The target is a Suppressor of fused-like domain-containing protein from an unclassified Methylosinus, possibly a single domain of it.

Target sequence: MIPSEVVTFFRSTIEATWPHTPVSWPNEQPFDPAGGAYLALTFPMFYETLASFGSPGSSYLAGEGAAHIELLTPLGAGLDDASAPWQTRLMTLVALLRPKTFANGLGNTFDVASFHESVEDSYFVRSLAIPYEFQRFG

Starting minibinder sequence: SAALARQAREVPNMFMFPPPEGEPAELLHEFQRLRRRIRRGEGDEDDLEELRRLAEELRPVERENYARYRAER

A model of the two together, with the target as the first chain:
């Protein structure tokens, strides 16, 4: 299970700082972009291991995973179109997401692990992953 | 369609860390392309079947990729 603090950090940052498109959130109803640009957030992986020993429920657990962010823009928008400078907008959001600590130091994000661009159907797709760590008692 | 997009929710998104190269990267990108297409309502049942097949093919590849990464740390 992805820690709620991780989801909260990414979602609250995007909600506060990304006004440019609708956002497809994880675990929400089907999303219809109506041919427009949109951002998608998912959490495709999380691995957790024992970091220190304790009685059940008081062991310290070290977790790691990645948040996957995808920006889909209609073909012809360009990377830095003056009316809709998507590359600049995406990188501005990314700068607010990494490197950051959150949840009173229990959570931490790192540099972008991957960045991929593709053209598919009616969209130009920019996708990236932001790795994170999260520590908790379990 | 919207019905297929709902069914695609049962196929989790996939990512590999470290990022793969070669054929595993190609399969991962195709998986993600189909997933995006279906989730926005543009796919059909053949696309969903292929998405499920790619997920099954990629699962052991992802596990081995991560295990190798952990062993080298």
């Amino acid at each position: 299970m992805i820690p709620s603090e991780v989801v909260t950090f990414f979602r609250s940052t995007i909600e506060a700082t990304w006004p440019h498109t609708p956002v497809s959130w994880p675990n929400e109803q089907p999303f219809d972009p109506a041919g427009g640009a949109y951002l998608a957030l998912t959490f495709p992986m999380f691995y957790e291991t024992l970091a220190s020993f304790g009685s059940p429920g008081s062991s310290y657990l070290a977790g790691e995973g990645a948040a996957h962010i995808e920006l889909l823009t209609p073909l012809g928008a360009g990377l830095d179109d003056a009316s809709a400078p998507w590359q600049t907008r995406l990188m501005t959001l990314v700068a607010l997401l990494r490197p950051k600590t959150f949840a009173n130091g229990l959570g931490n994000t790192f540099d972008v692990a991957s960045f991929h661009e593709s053209v598919e159907d009616s969209y130009f797709v920019r996708s990236l992953a932001i790795p994170y760590e999260f520590q908790r008692f379990g | 369609s919207a019905a297929l997009a709902r069914q695609a929710r049962e196929v989790p998104n996939m990512f590999m860390f470290p990022p793969p190269e070669g054929e595993p990267a190609e399969l991962l990108h195709e998986f993600q392309r189909l997933r995006r297409r279906i989730r926005r309502g543009e796919g059909d049942e053949d696309d969903l079947e292929e998405l499920r097949r790619l997920a099954e093919e990629l699962r052991p590849v992802e596990r081995e990729n991560y295990a190798r990464y952990r062993a080298e740390r």

Every structure and binding outcome described here is a computational prediction rather than a measurement.

The first step is N13F. The binder's N13 sits in the loop after helix 1, where it lies against target T42 and hydrogen bonds to both T42 and H68. Predicted binding is much weaker, and the variant cannot be placed reliably on the target. Phenylalanine is bulkier and cannot make those hydrogen bonds, so it probably suits this polar spot poorly. The starting design remains the parent sequence.

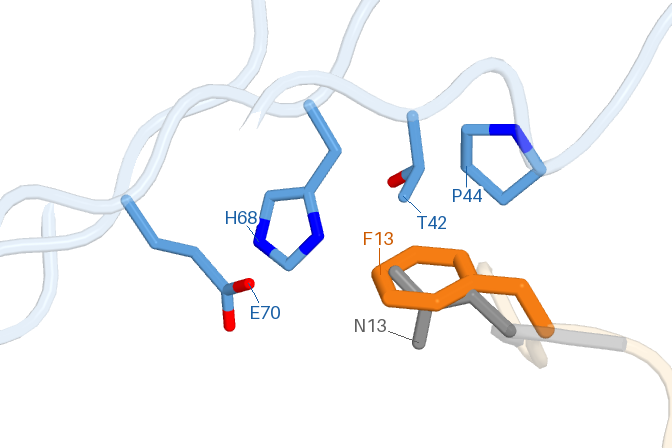
N13F laid onto the earlier design's pose near target T42 and H68, with the old side chain gray, the new one orange and target residues blue. Dashes in these pictures mark polar contacts in a single prediction; a bond that most other predictions lack is treated as absent in the text.

Next come N13P, M14F and R40N together. In the binder, N13 bonds to target T42 and H68, M14 only grazes target P44, and R40 in helix 2 lies against target P33, Y38 and Y123 while forming a salt bridge with D121. The combination is predicted to be damaging and is dropped. No dependable binding mode emerges. Asparagine lacks the reach and charge of R40, but the blame cannot be assigned to any one substitution.

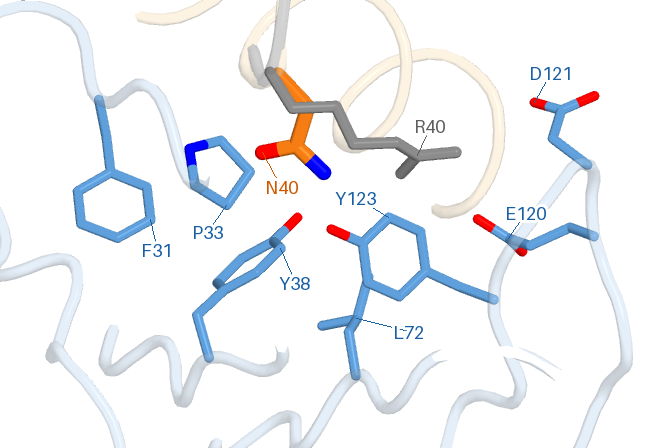
R40N laid onto the earlier design's pose, with target P33, Y38, D121 and Y123.

N13P is then tried alone, again replacing the binder's link to target T42 and H68. Predicted affinity is lower, and the placement is again uncertain. Proline has no side-chain amide and constrains the backbone, either of which could hurt this loop. It is enough to do harm without its two earlier companions.

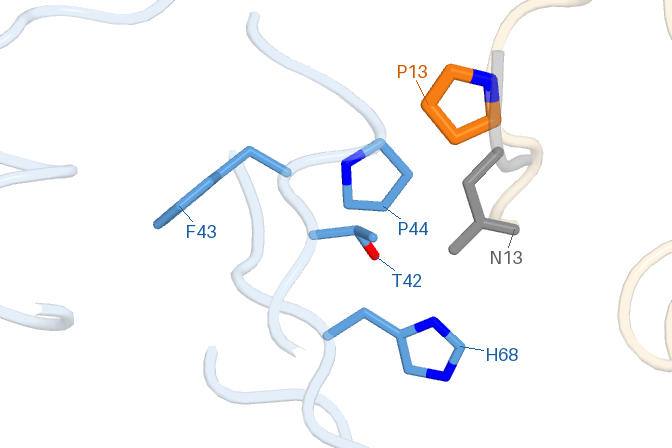
N13P beside target T42, P44 and H68.

R37N changes a helix 2 residue that forms a salt bridge with target D121. This variant is a far poorer predicted binder, with no trustworthy model of the complex. A short, neutral side chain cannot replace that charge pair, which suggests that the bridge helps hold helix 2 in place.

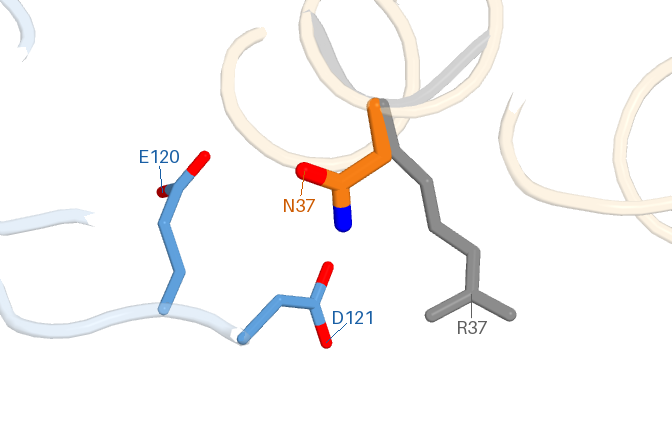
R37N laid onto the earlier design's pose, near target E120 and D121.

The next step is R39S, also in helix 2, where the arginine only brushes target S24, W25 and F31. It is predicted to be advantageous and becomes the parent sequence. The serine keeps just a faint contact with target F31, but binder R9 now hydrogen bonds to target S24 and the backbone of W25. Binder E42 also no longer sits close to the like-charged target D121, although binder F17 and P19 lose some packing. Removing the long side chain may leave room for R9.

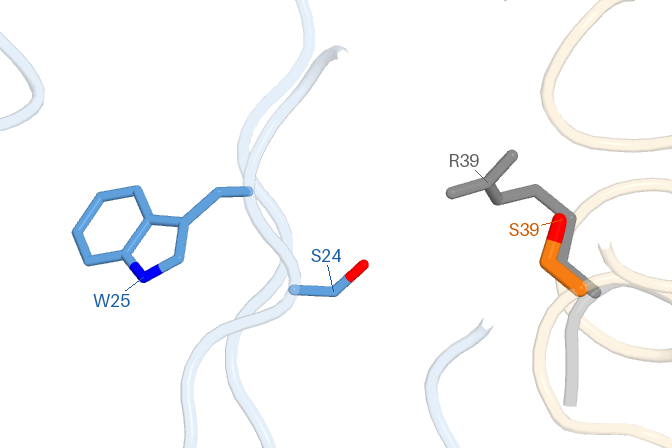
R39S with target S24 and W25.

S39K replaces that serine, which is in light contact with target F31. Predicted affinity is much lower, so the serine stays. The complex is too uncertain to read contacts from, but lysine restores the length and positive charge of the original arginine, and this position may suit neither.

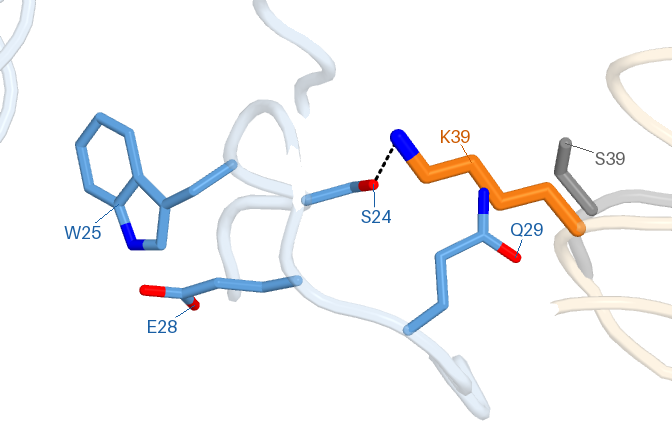
S39K near target S24, W25, E28 and Q29.

In helix 3, E62Q alters a glutamate that hydrogen bonds to target Y47. The substitution is expected to reduce affinity and is not kept. The glutamine loses that bond and only skims target P44 and M45, while contacts shift along the binder's loop. A charged carboxylate is probably a better acceptor for the tyrosine hydroxyl than a neutral amide.

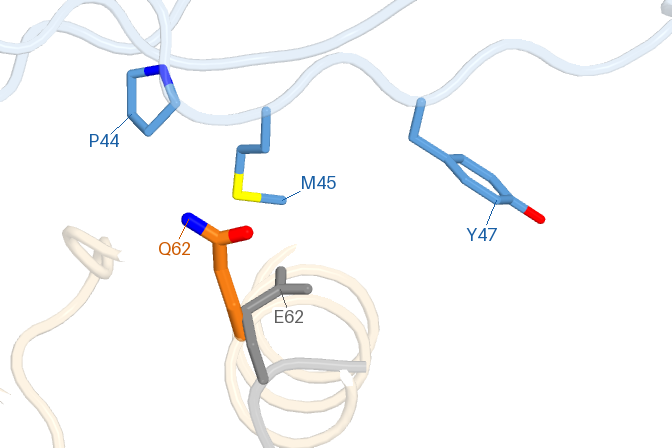
E62Q with target P44, M45 and Y47.

A5V, N13H and S39K make up the following step. Binder A5 in helix 1 rests on target P30, N13 bonds to target T42 and H68, and S39 grazes target F31. Predicted binding is weaker. V5 still meets target P30, while H13 touches target T42 and P44 without the hydrogen bonds. K39 lies against target F31 and bonds to S24 and the W25 backbone, the same partners that binder R9 loses. The lysine seems to take over existing bonds, though the three effects cannot be separated.

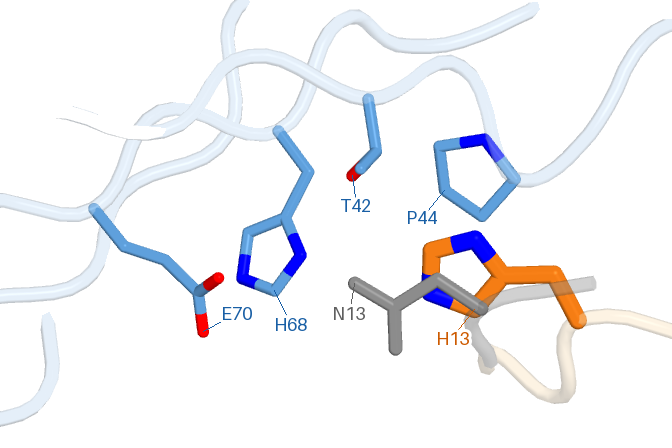
N13H with target T42, P44, H68 and E70.

Y69R changes a helix 3 tyrosine that has no consistent contact with the target. The result is a better predicted binder and the new parent sequence. The arginine has no consistent contact either, so direct interactions do not explain the gain. Elsewhere, binder F15 gains packing with target H68, binder F17 with target A66, and binder R35 forms a salt bridge with target E70, while some other packing is lost. Extra positive charge near target E64 may help.

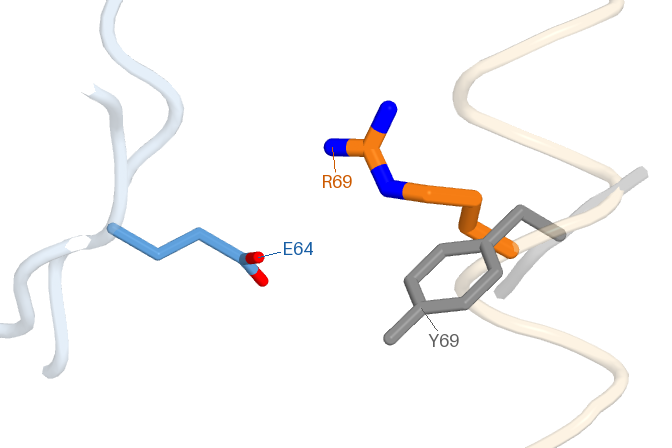
Y69R and target E64.

F17W enlarges a loop residue that rests on target A66, A113 and A129. It is predicted to be strongly damaging. The tryptophan contacts target A113 and S114 but leaves A66 and A129, and binder N13 loses its hydrogen bond to target H68. This alanine-lined surface appears to fit a phenyl ring, whereas the larger indole may displace the loop.

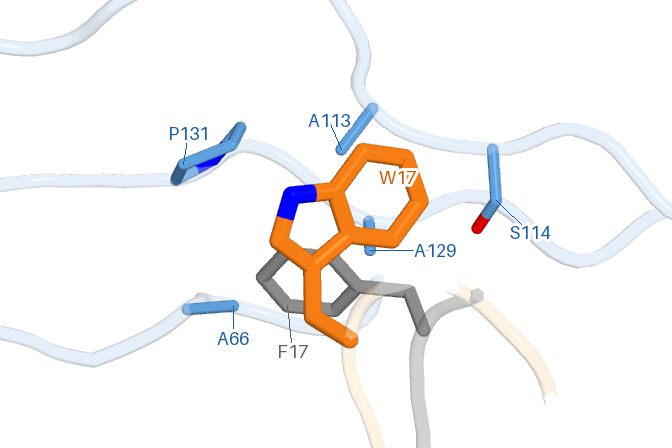
F17W among target A66, A113, S114 and A129.

The same loop receives M14L, at a position with no lasting target contact. Predicted affinity is much lower. The leucine only brushes target P44, yet binder N13 and F15 both lose their interactions with target H68, and binder R6 leaves target P30. A branched side chain may change how the loop sits, so even a residue that makes little contact can matter.

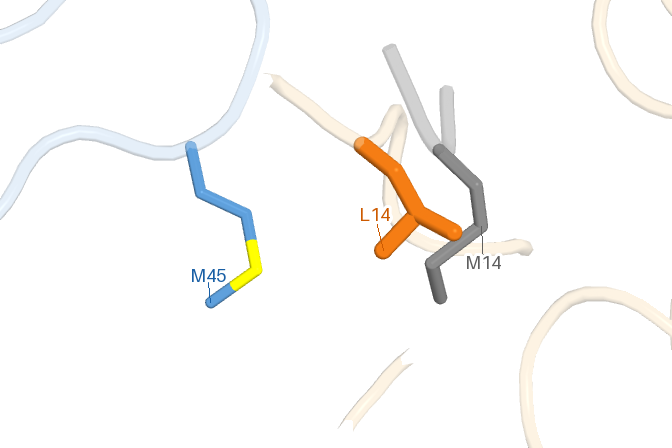
M14L near target M45.

N13H, F17W and S39K are now combined. In the parent sequence, N13 bonds to target T42 and H68 and touches P44, F17 covers target A66, A113 and A129, and S39 lightly meets target F31. This is a far poorer predicted binder. H13 lacks the hydrogen bonds, W17 trades target A66 for S114 and P131, and K39 engages target S24, W25, Q29 and F31. Binder R6 and R36 lose some packing. F17W and S39K have each been harmful alone, and combining them brings no rescue.

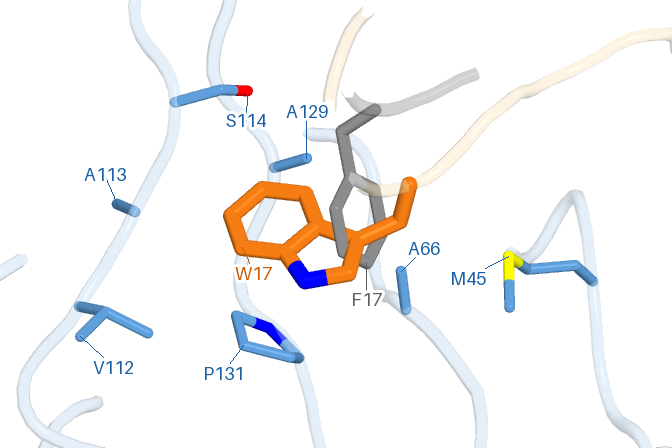
F17W with target A66, A113, S114, A129 and P131.

R35H replaces the helix 2 arginine that forms a salt bridge with target E70. Predicted binding is much weaker. The histidine makes no regular target contact, and binder F15 and F17 lose their packing with target H68 and A66, respectively. Being shorter and mostly uncharged, histidine is probably a poor partner for the glutamate.

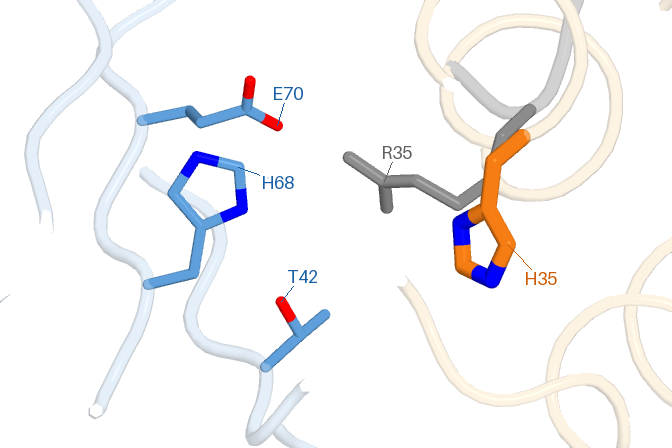
R35H near target T42, H68 and E70.

One turn earlier in that helix, Q32H changes a glutamine that only skims target H68, E70 and E120. It is expected to reduce affinity sharply. The histidine settles against target H68, but binder N13 loses its hydrogen bond to that same residue, and binder R6 and F17 lose packing. The new ring may crowd a site that the loop needs.

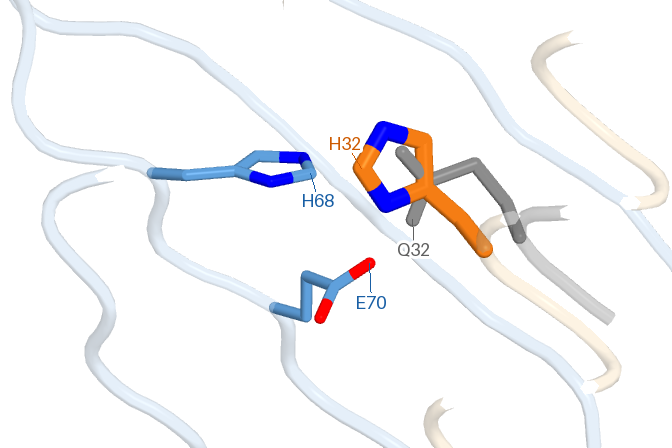
Q32H with target H68 and E70.

S39K is tried alone on the current parent sequence, where the serine still only grazes target F31. Once more, predicted affinity is much lower. The lysine bonds to target S24 and the W25 backbone and lies against Q29 and F31, with a backbone hydrogen bond to F31 as well. However, binder N13 loses its bonds to target T42 and H68, and binder R6 leaves target P30. Accommodating the lysine may shift the binder away from more valuable contacts.

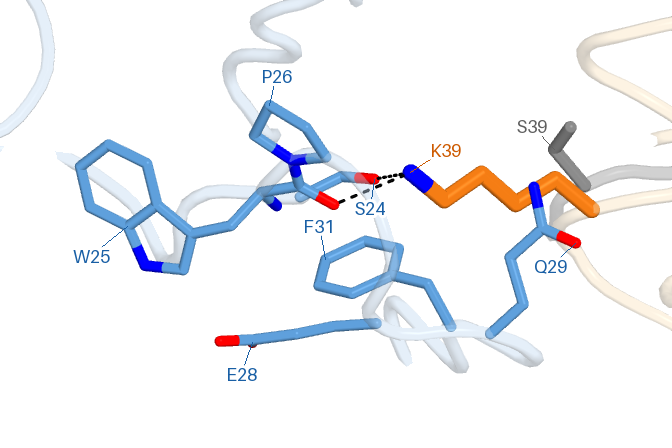
S39K with target S24, W25, Q29 and F31.

In helix 1, R9L replaces an arginine that hydrogen bonds to the backbone of target E28. The substitution is predicted to be very damaging. Leucine cannot make that bond and hardly reaches E28. Binder N13 also loses its bond to target H68, and binder R35 its bridge to target E70. A long hydrogen bond donor seems to help anchor the binder against this target loop.

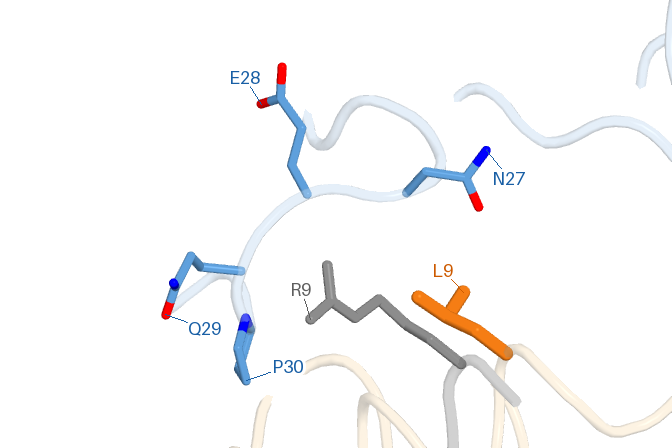
R9L beside target N27, E28, Q29 and P30.

F15Y adds a hydroxyl to a loop residue that sits against target P44, H68 and A129. The variant is a poorer predicted binder. The tyrosine keeps target P44 and A129 but trades H68 for A66, which binder F17 loses. New salt bridges from binder R69 and R73 to target E64 and E133, respectively, do not make up for it. The hydroxyl may be awkward on this largely nonpolar surface.

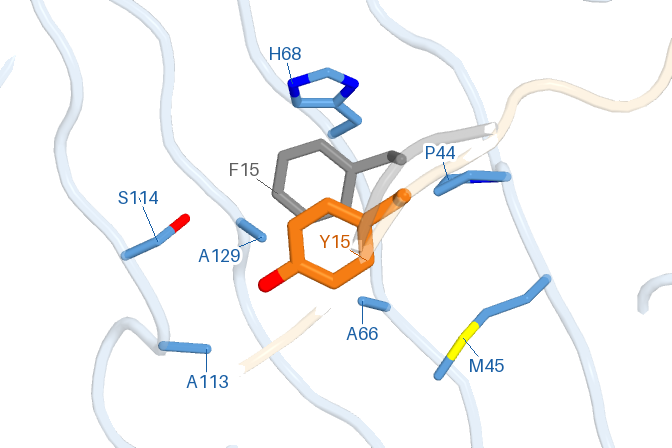
F15Y with target P44, A66, H68 and A129.

Another step brings A2M, F15L and R36K. Binder A2 in helix 1 just brushes target P30, F15 sits against target P44, H68 and A129, and R36 in helix 2 forms salt bridges with target E70 and E120 and touches V125. Together they are expected to enhance affinity, and all three are kept. M2 spreads over target P30, F31 and D32, while L15 contacts target P44, M45 and H68. K36 keeps both bridges and touches target L72, although binder R35 loses its bridge to target E70. Broader packing with the charge pairs at position 36 preserved is a plausible reason, but no substitution is isolated.

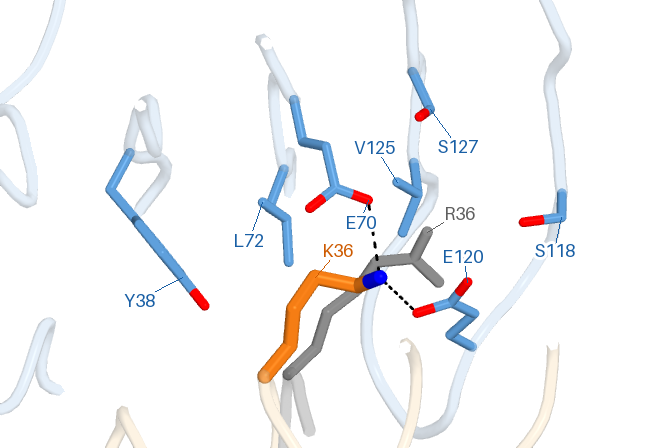
R36K with target E70, L72, E120 and V125.

That variant is the best design overall. It carries A2M, F15L, R36K, R39S and Y69R, is a far better predicted binder than the start, and has a confidently modelled interface.

Final sequence: SMALARQAREVPNMLMFPPPEGEPAELLHEFQRLRKRISRGEGDEDDLEELRRLAEELRPVERENYARRRAER

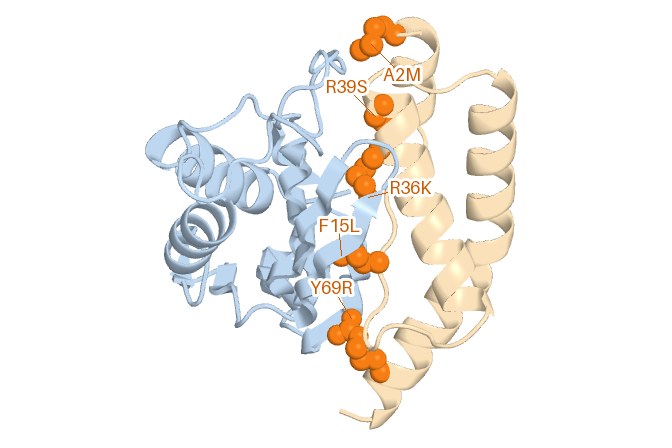
The final complex, with the target pale blue, the binder pale orange and the side chains that differ from the start shown as orange spheres.

The predictions favor a binder that meets this target's acidic residues with positive charge. In helix 2, K36 pairs with target E70 and E120, while R33, R37 and R40 pair with target D121. Arginine is also preferred to histidine at binder position 35, even though its bridge is absent from the final model. In helix 3, R69 and R73 meet target E64, and position 62 does better with a glutamate to accept the hydrogen bond from target Y47.

In the binder's loop, the predictions favor asparagine at 13 for target T42 and H68, a nonpolar leucine or phenylalanine at 15 against target P44, and phenylalanine at 17 over target A66, A113 and A129. In helix 1, they favor arginine at 9 to bond with target S24 and the W25 and E28 backbone, with M2, A5 and R6 gathered around target P30.

The predictions argue against long basic side chains at binder position 39, where serine does best, and against tryptophan at 17, tyrosine at 15, leucine at 14 and histidine at 32. Several of these make new contacts while disturbing existing ones, especially the hydrogen bond from binder N13 to target H68, so a new contact should be weighed against what the rest of the interface gives up.